User: The target is the DUF2442 domain-containing protein from Methylomarinovum sp. IN45.

Target sequence: MNRIPRITAVEPCEDFRLKVIFTDGSVRLYDVRPLLELPAFRRLQDPDFFRQVRIEPGGYAVSWNDEADISEYELWRHGVPLSSREHAA

Starting nanobody, numbered sequentially along the chain: QVQLQESGGGLVQAGGSLRLSCAASGTFDSYYHMGWYRQAPGKEREFVATIYGRRTTDYADSVKGRFTISRDNAKNTVYLQMNSLKPEDTAVYYCAVLGSLLGRTADDVDYWGQGTQVTVSS

The two are predicted to dock like this:
Amino acid sequence: MNRIPRITAVEPCEDFRLKVIFTDGSVRLYDVRPLLELPAFRRLQDPDFFRQVRIEPGGYAVSWNDEADISEYELWRHGVPLSSREHAA
Amino acid sequence: QVQLQESGGGLVQAGGSLRLSCAASGTFDSYYHMGWYRQAPGKEREFVATIYGRRTTDYADSVKGRFTISRDNAKNTVYLQMNSLKPEDTAVYYCAVLGSLLGRTADDVDYWGQGTQVTVSS
């Protein structure tokens, strides 16, 4: 079935990446850098602001403020599954 | 299995306003990216506006300040408020579900609506 799992944890990483853990236990790495061109996401270029990412209630998105959110759909579809080697490093 | 139905198109004089609606049917248990594209006769379909996930929006430069996209997730409905309309806005407007937050071309669209005609008379 085509349900997208919900977000249980998010960790801001170096190089504007988000490590995202989903309800099915899967882990994906999402690259935010291409979004920094968009007006809504320009503030994320500040690393201190980028690190303030939060999970919205219900696990349907992560957000930084009232204008910038990234849904579970985007994080799942365009996040890259983490390999065991990268996880161990 | 997503079906999109547009409404609200019509004929309006330059400077006027229209509000387009797009009702999505099927199973919507995720925050899909939704948007509007338009196609004038003899031209390729072009990006107009998107609402990504819950509330993040983006607009083509040609419509910024005049058009506003919004969303009512309880009804799975997306709206395009079009103000200060110009003859150059004349086109068929298509509702779309986008596969990517960065989607600005027709190739980035997963599902299309059937289109609604907007005609702006000079």

All structures and binding effects discussed here are predicted, not measured.

What do the nanobody mutations R55K and L101Y do?

Model: Predicted affinity stays about the same, so the starting nanobody remains the parent sequence. K55 keeps arginine's salt bridge to target E56 but loses the hydrogen bond to the D66 backbone. Y101 adds contacts with target L38 and D69 while giving up a backbone hydrogen bond to E74. Gains and losses may cancel.

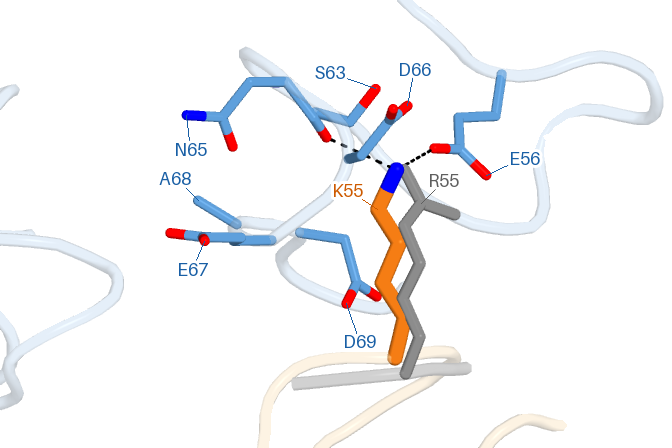
R55K near target E56, N65, D66 and D69, with the old side chain gray, the new one orange and target residues blue. In every panel, a dashed line is a polar contact in that particular model; a bond that most other predictions lack is treated as absent in the text.

User: What about R55Y with D110W?

Model: Computed binding is essentially unchanged, and neither mutation is kept. Salt bridges to target E56 and R77 give way to packing, with Y55 against target residues D66 through D69 and W110 against target Y73 and R77. Aromatic surface may compensate for the lost charge pairs.

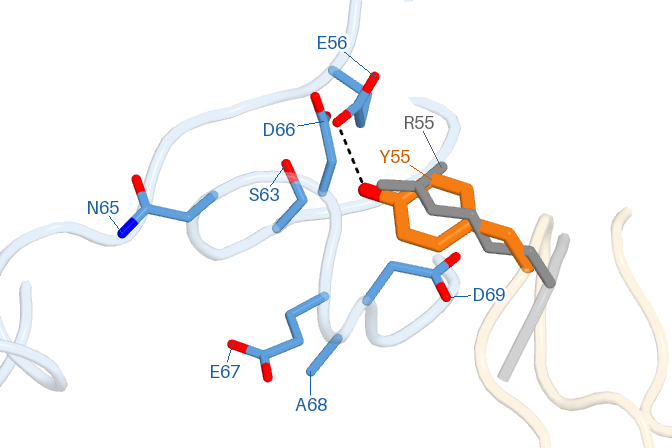
R55Y beside target E56 and D66 through D69.

User: And S100I with L102M?

Model: This design ties with the parent sequence, which stays. I100 lies against target H78 as serine does, and M102 covers target P34 and L35 as leucine does. The new side chains find no new partners, and binder L101 loses its backbone hydrogen bond to target E74.

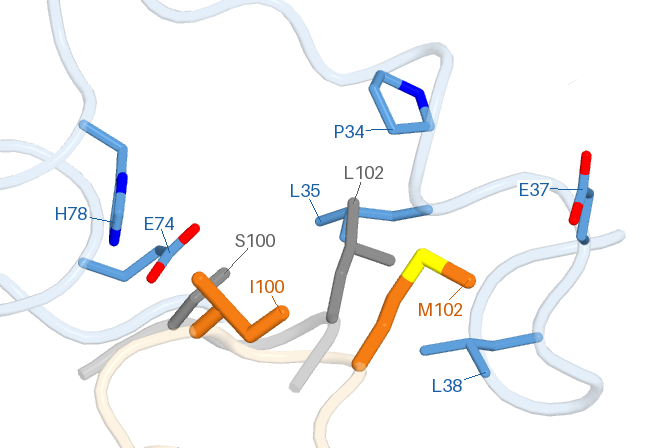
S100I and L102M with target P34, L35 and H78.

User: How do Y32S and S100E fare?

Model: Predicted affinity falls. In the parent sequence, Y32 rests on target Y73 and S100 on target H78. The variant cannot be placed reliably, so its contacts offer no explanation.

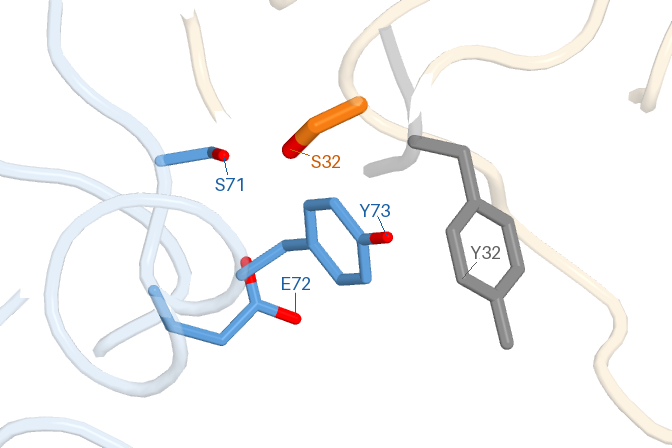
Y32S overlaid on the parent pose, near target S71, E72 and Y73.

User: What happens with Y32F and D58R?

Model: Predicted affinity holds level, leaving the parent sequence in place. F32 still meets target Y73, suggesting that the binder tyrosine's hydroxyl is dispensable. D58 only grazes target L38, and R58 finds no lasting partner.

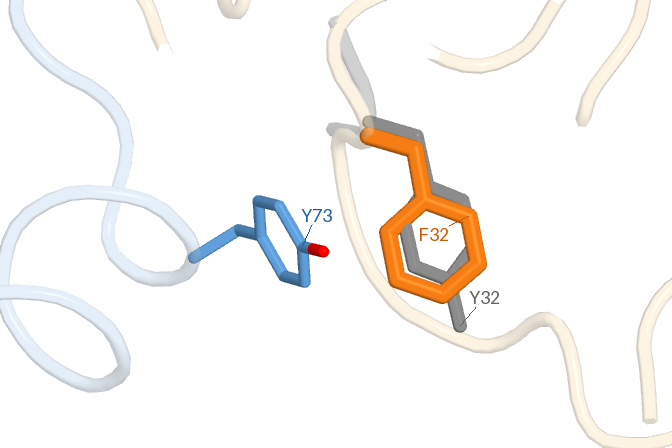
Y32F next to target Y73.

User: What about R55G and S100L?

Model: Computed binding goes down. Glycine removes the side chain that pairs with target E56 and hydrogen-bonds to the N65 and D66 backbones, while leucine adds bulk near target H78. Either could hurt, but there is no dependable pose to check.

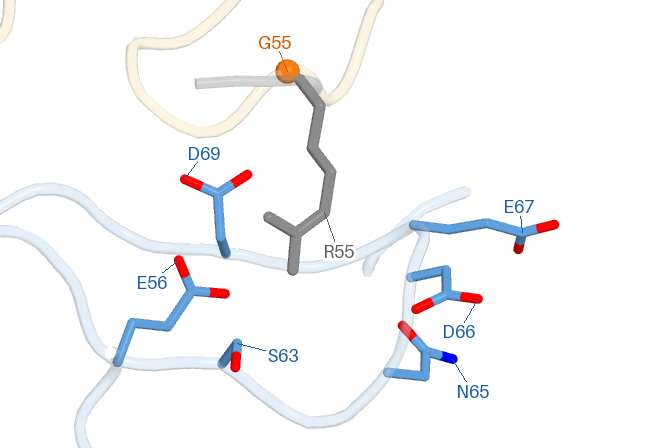
R55G superimposed on the parent pose, with target E56, N65 and D66.

User: What do D58E and L101I do?

Model: Predicted affinity rises sharply, and this design becomes the parent sequence. The longer E58 brushes target P39 and A40 as well as L38. I101 keeps leucine's packing against target L35, F41 and E74, and its backbone hydrogen bond to E74. Isoleucine branches closer to the backbone and may fit this largely hydrophobic patch better, but such similar contacts do not explain so large a gain, and neither mutation is isolated.

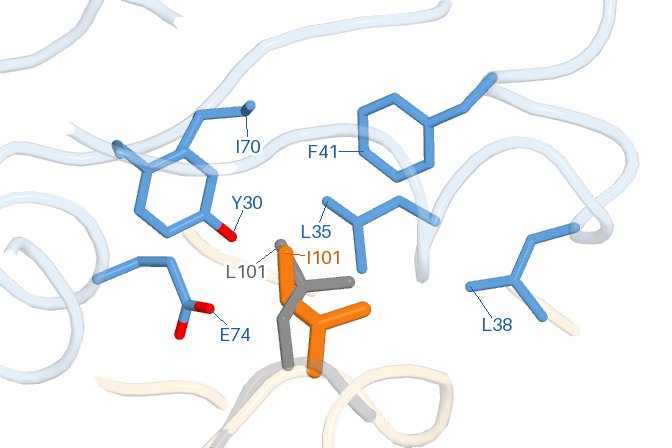
L101I among target L35, L38, F41 and E74.

User: How about Y32Q with H33D?

Model: The design is far inferior to the new parent sequence by the score. Q32 still lies against target Y73. H33, however, packs against that ring and hydrogen-bonds to target E74, whereas D33 puts a negative charge beside that glutamate. Repulsion is a likely cause.

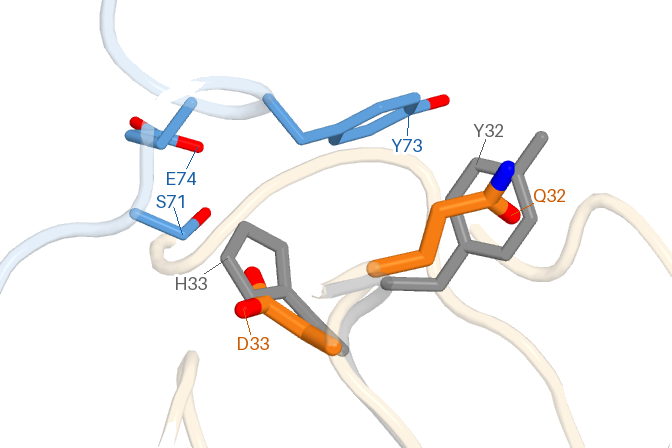
Y32Q and H33D beside target S71, Y73 and E74.

User: And Y32P with T56S?

Model: Predicted affinity is much lower. S56 preserves threonine's hydrogen bonds to target E67 and D69 but, lacking the methyl group, loses the packing against F41. P32 still touches target Y73, though proline may strain the CDR1 loop. Either change could be responsible.

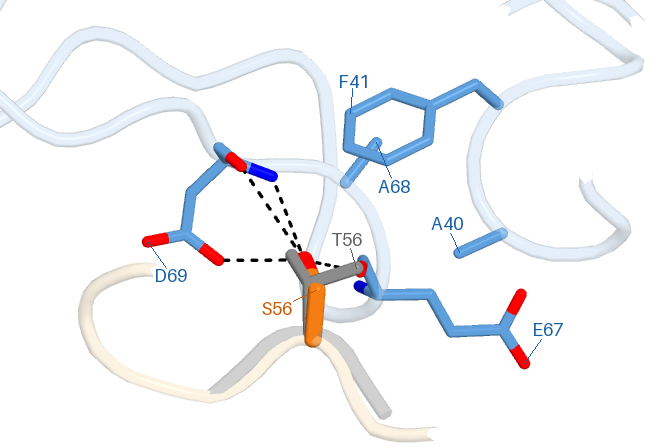
T56S with target F41, E67 and D69.

User: What comes of S30Q and I101L?

Model: Computed binding goes down steeply. Q30 settles against target I4, which serine only skims. L101 has the same partners as isoleucine, target L35, F41 and E74, so the contacts leave the drop unexplained. A preference for I101 fits both this result and the earlier gain, although each involves a second mutation.

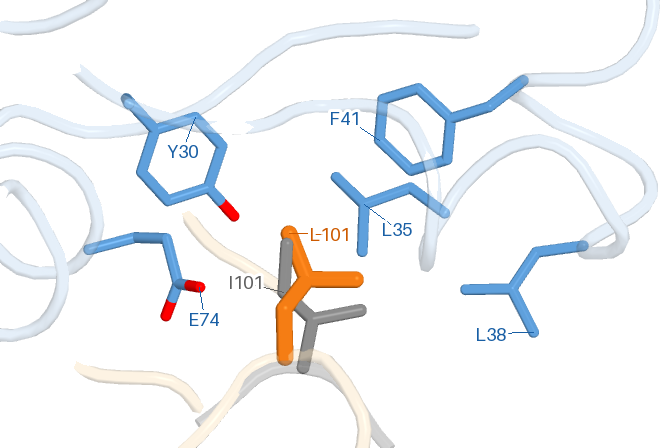
I101L surrounded by target L35, F41 and E74.

User: What about D29W and G103Y?

Model: Predicted affinity decreases greatly. W29 trades aspartate's salt bridge with target R3 for packing against Y60. G103 sits lightly against target P34 and L38, while Y103 makes no stable contact, and binder I101 loses its backbone hydrogen bond to target E74. The lost charge pair or a disturbed CDR3 loop could account for this.

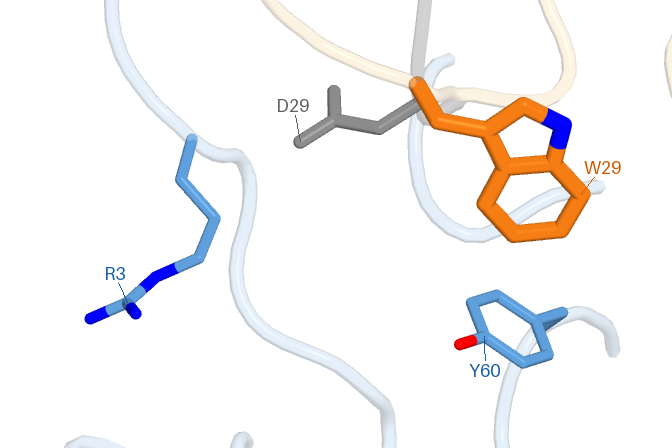
D29W with target R3 and Y60.

User: How do E58Q and R104Y compare?

Model: Predicted affinity is lower. In the parent sequence, R104 forms a salt bridge with target E74, packs against target Y30 and L35, and hydrogen-bonds to the target's D31 backbone. Y104 holds none of these. That loss seems a likelier cause than E58Q, which alters only glancing contacts around target L38.

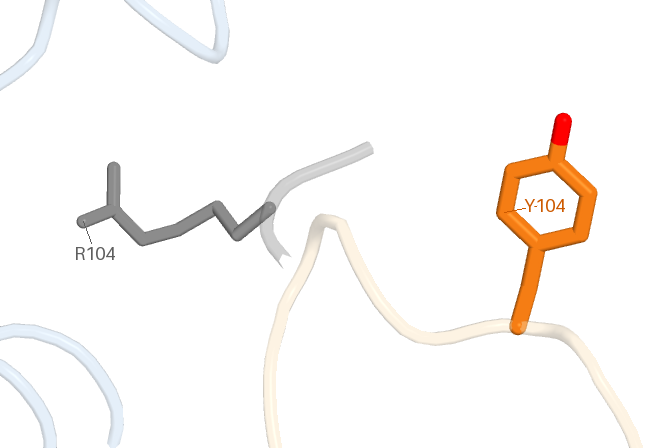
R104Y with the parent binder laid onto the new pose, and no target residue near enough to draw.

User: And T56S with S100P?

Model: Predicted affinity falls a long way. Serine again removes the methyl group near target F41, and proline restricts the binder's backbone beside target H78, but no trustworthy pose emerges. Both designs containing T56S fare badly, which suggests, without proving, that threonine matters.

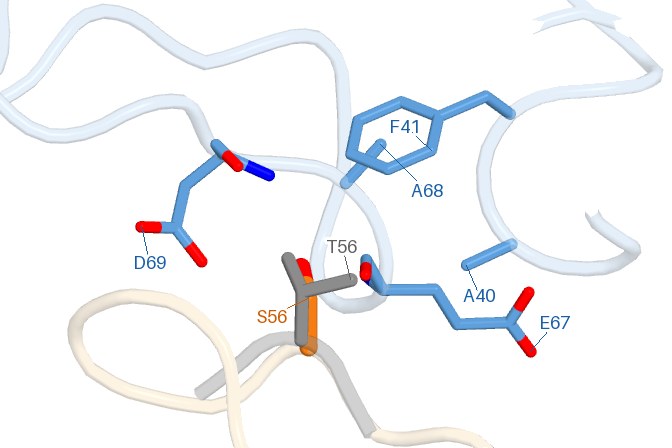
T56S placed on the parent pose, near target F41, E67 and D69.

User: What do Y32Q and Y52K do?

Model: Computed binding goes up, and both mutations join the parent sequence. Q32 retains the packing against target Y73, and K52, like tyrosine, hardly reaches target D69. The contacts show no clear cause, though a positive charge may suit this acidic stretch. Since Q32 is tolerated here, H33D looks more suspect in the earlier pairing.

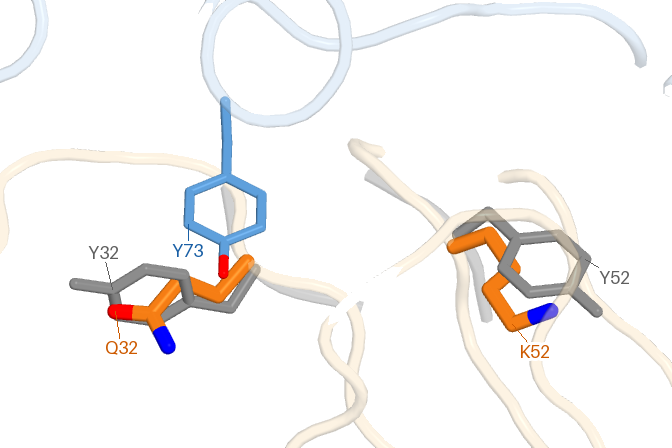
Y32Q and Y52K, shown with target Y73.

User: How about Y31T with L102V?

Model: This design is inferior by the score. T31 keeps the backbone hydrogen bonds to target S71 and E72, but packs against S71 instead of Y60. V102 still meets target P34 and L35. The missing aromatic contact is a plausible cause, though the smaller valine may contribute.

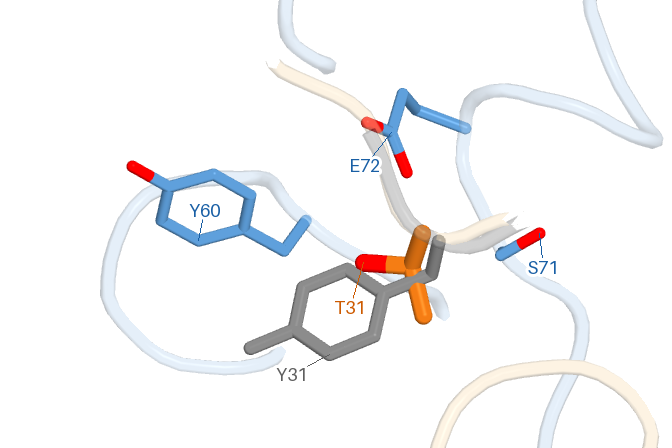
Y31T near target Y60, S71 and E72.

User: What happens with S30Y and G53D?

Model: Predicted affinity decreases, and the pose shifts. The binder's new Y30 packs against target A61, D69 and S71 and gains hydrogen bonds, while D53 brings a negative charge near target E67 and D69. Meanwhile, binder Y31 loses its packing with target Y60, and binder Q32 with target Y73. The new contacts apparently fail to repay those displaced.

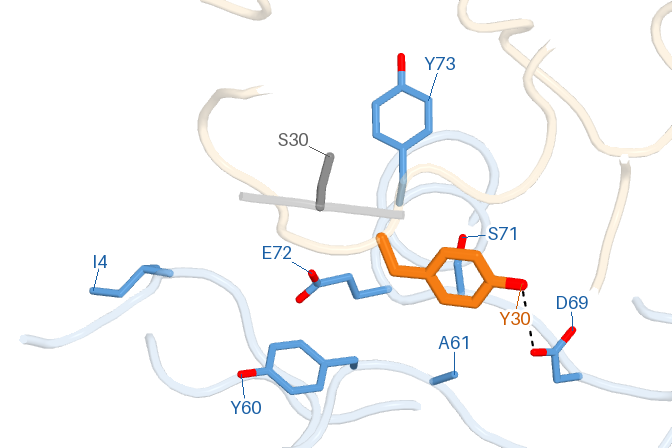
S30Y among target Y60, A61, D69, S71 and E72.

User: And Y31D with R55P?

Model: Computed binding goes down markedly. The mutations remove the ring that meets target Y60 and the charge that pairs with target E56, and proline may distort the backbone alongside target D69. These are inferences from the parent sequence, as the variant's placement is uncertain.

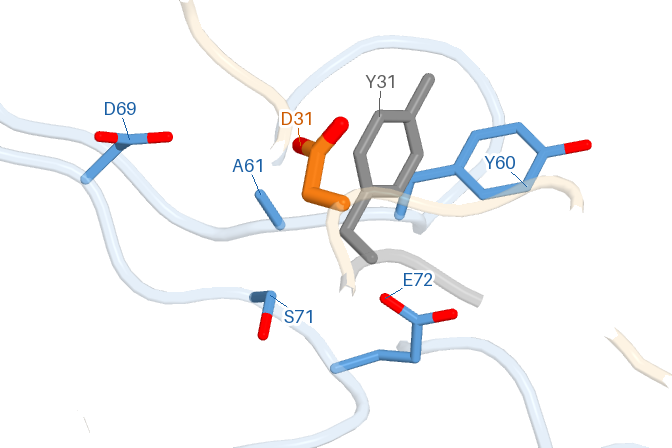
Y31D with target Y60, S71 and E72.

User: What about H33P and A106V?

Model: Predicted affinity increases, making this the parent sequence. P33 keeps the packing against target Y73 but gives up histidine's hydrogen bond to E74, while binder Q32 gains a hydrogen bond to target Y73. Neither alanine nor valine at binder position 106 makes steady contact. Either mutation might help by shaping a loop, and their effects cannot be separated.

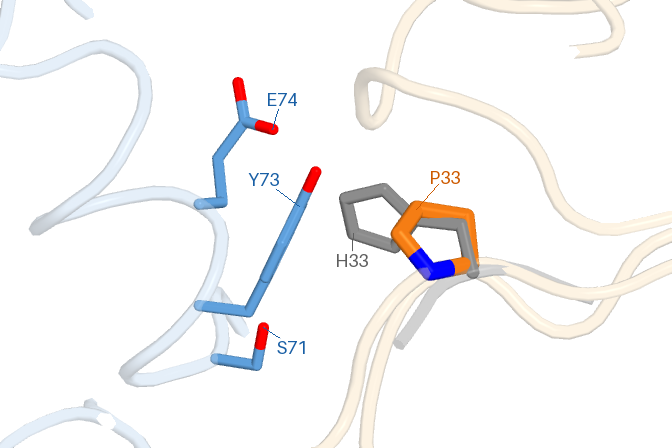
H33P beside target S71, Y73 and E74.

User: How do Y31N and G99E fare?

Model: Predicted affinity is lower, so neither is kept. E99 adds a salt bridge to target R77, and N31 hydrogen-bonds to target E72. However, the ring contact with target Y60 disappears, as does binder D29's salt bridge to target R3. Those losses may outweigh the additions.

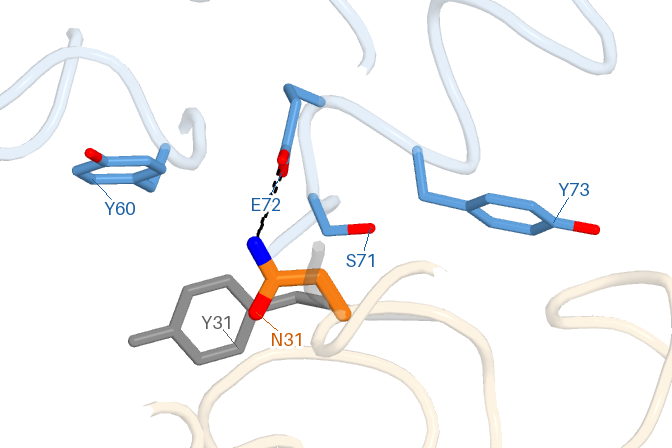
Y31N near target Y60, S71, E72 and Y73.

User: Which design is best overall, and what does this target want from a binder?

Model: The best carries Y32Q, H33P, Y52K, D58E, L101I and A106V. Its predicted affinity is far higher than the starting nanobody's, and its interface is modelled with confidence.

Final sequence: QVQLQESGGGLVQAGGSLRLSCAASGTFDSYQPMGWYRQAPGKEREFVATIKGRRTTEYADSVKGRFTISRDNAKNTVYLQMNSLKPEDTAVYYCAVLGSILGRTVDDVDYWGQGTQVTVSS

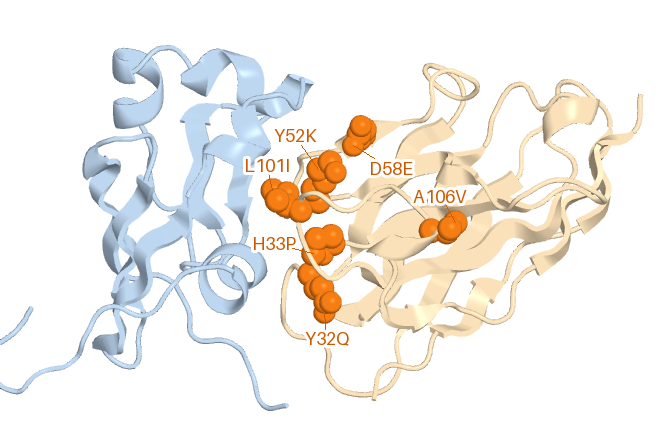
The final complex, with the target pale blue, the binder pale orange and side chains that differ from the start as orange spheres.

In CDR1, the predictions favor an acidic D29 facing target R3 and R6, and an aromatic Y31 against target Y60. Every design replacing Y31 does worse, though always with a second mutation. Target Y73 accepts varied neighbors, with binder Q32 and P33 in the best combination.

In CDR2, they favor positive R54 and R55 beside target E56, backbone hydrogen bonds to target D69, and a threonine at 56 that both hydrogen-bonds and reaches target F41. Lysine or tyrosine at 55 appears tolerable.

In CDR3, they favor hydrophobic I101 and L102 on the target's P34, L35 and F41 patch, with binder G99 and S100 alongside target H78.

Because the mutations come in pairs, the cautions are tentative. The predictions disfavor acidic residues at binder positions 33 and 53, near the target's own acids, as well as glycine or proline at 55, serine at 56, tyrosine in place of R104, and new contacts that cost the packing against target Y60.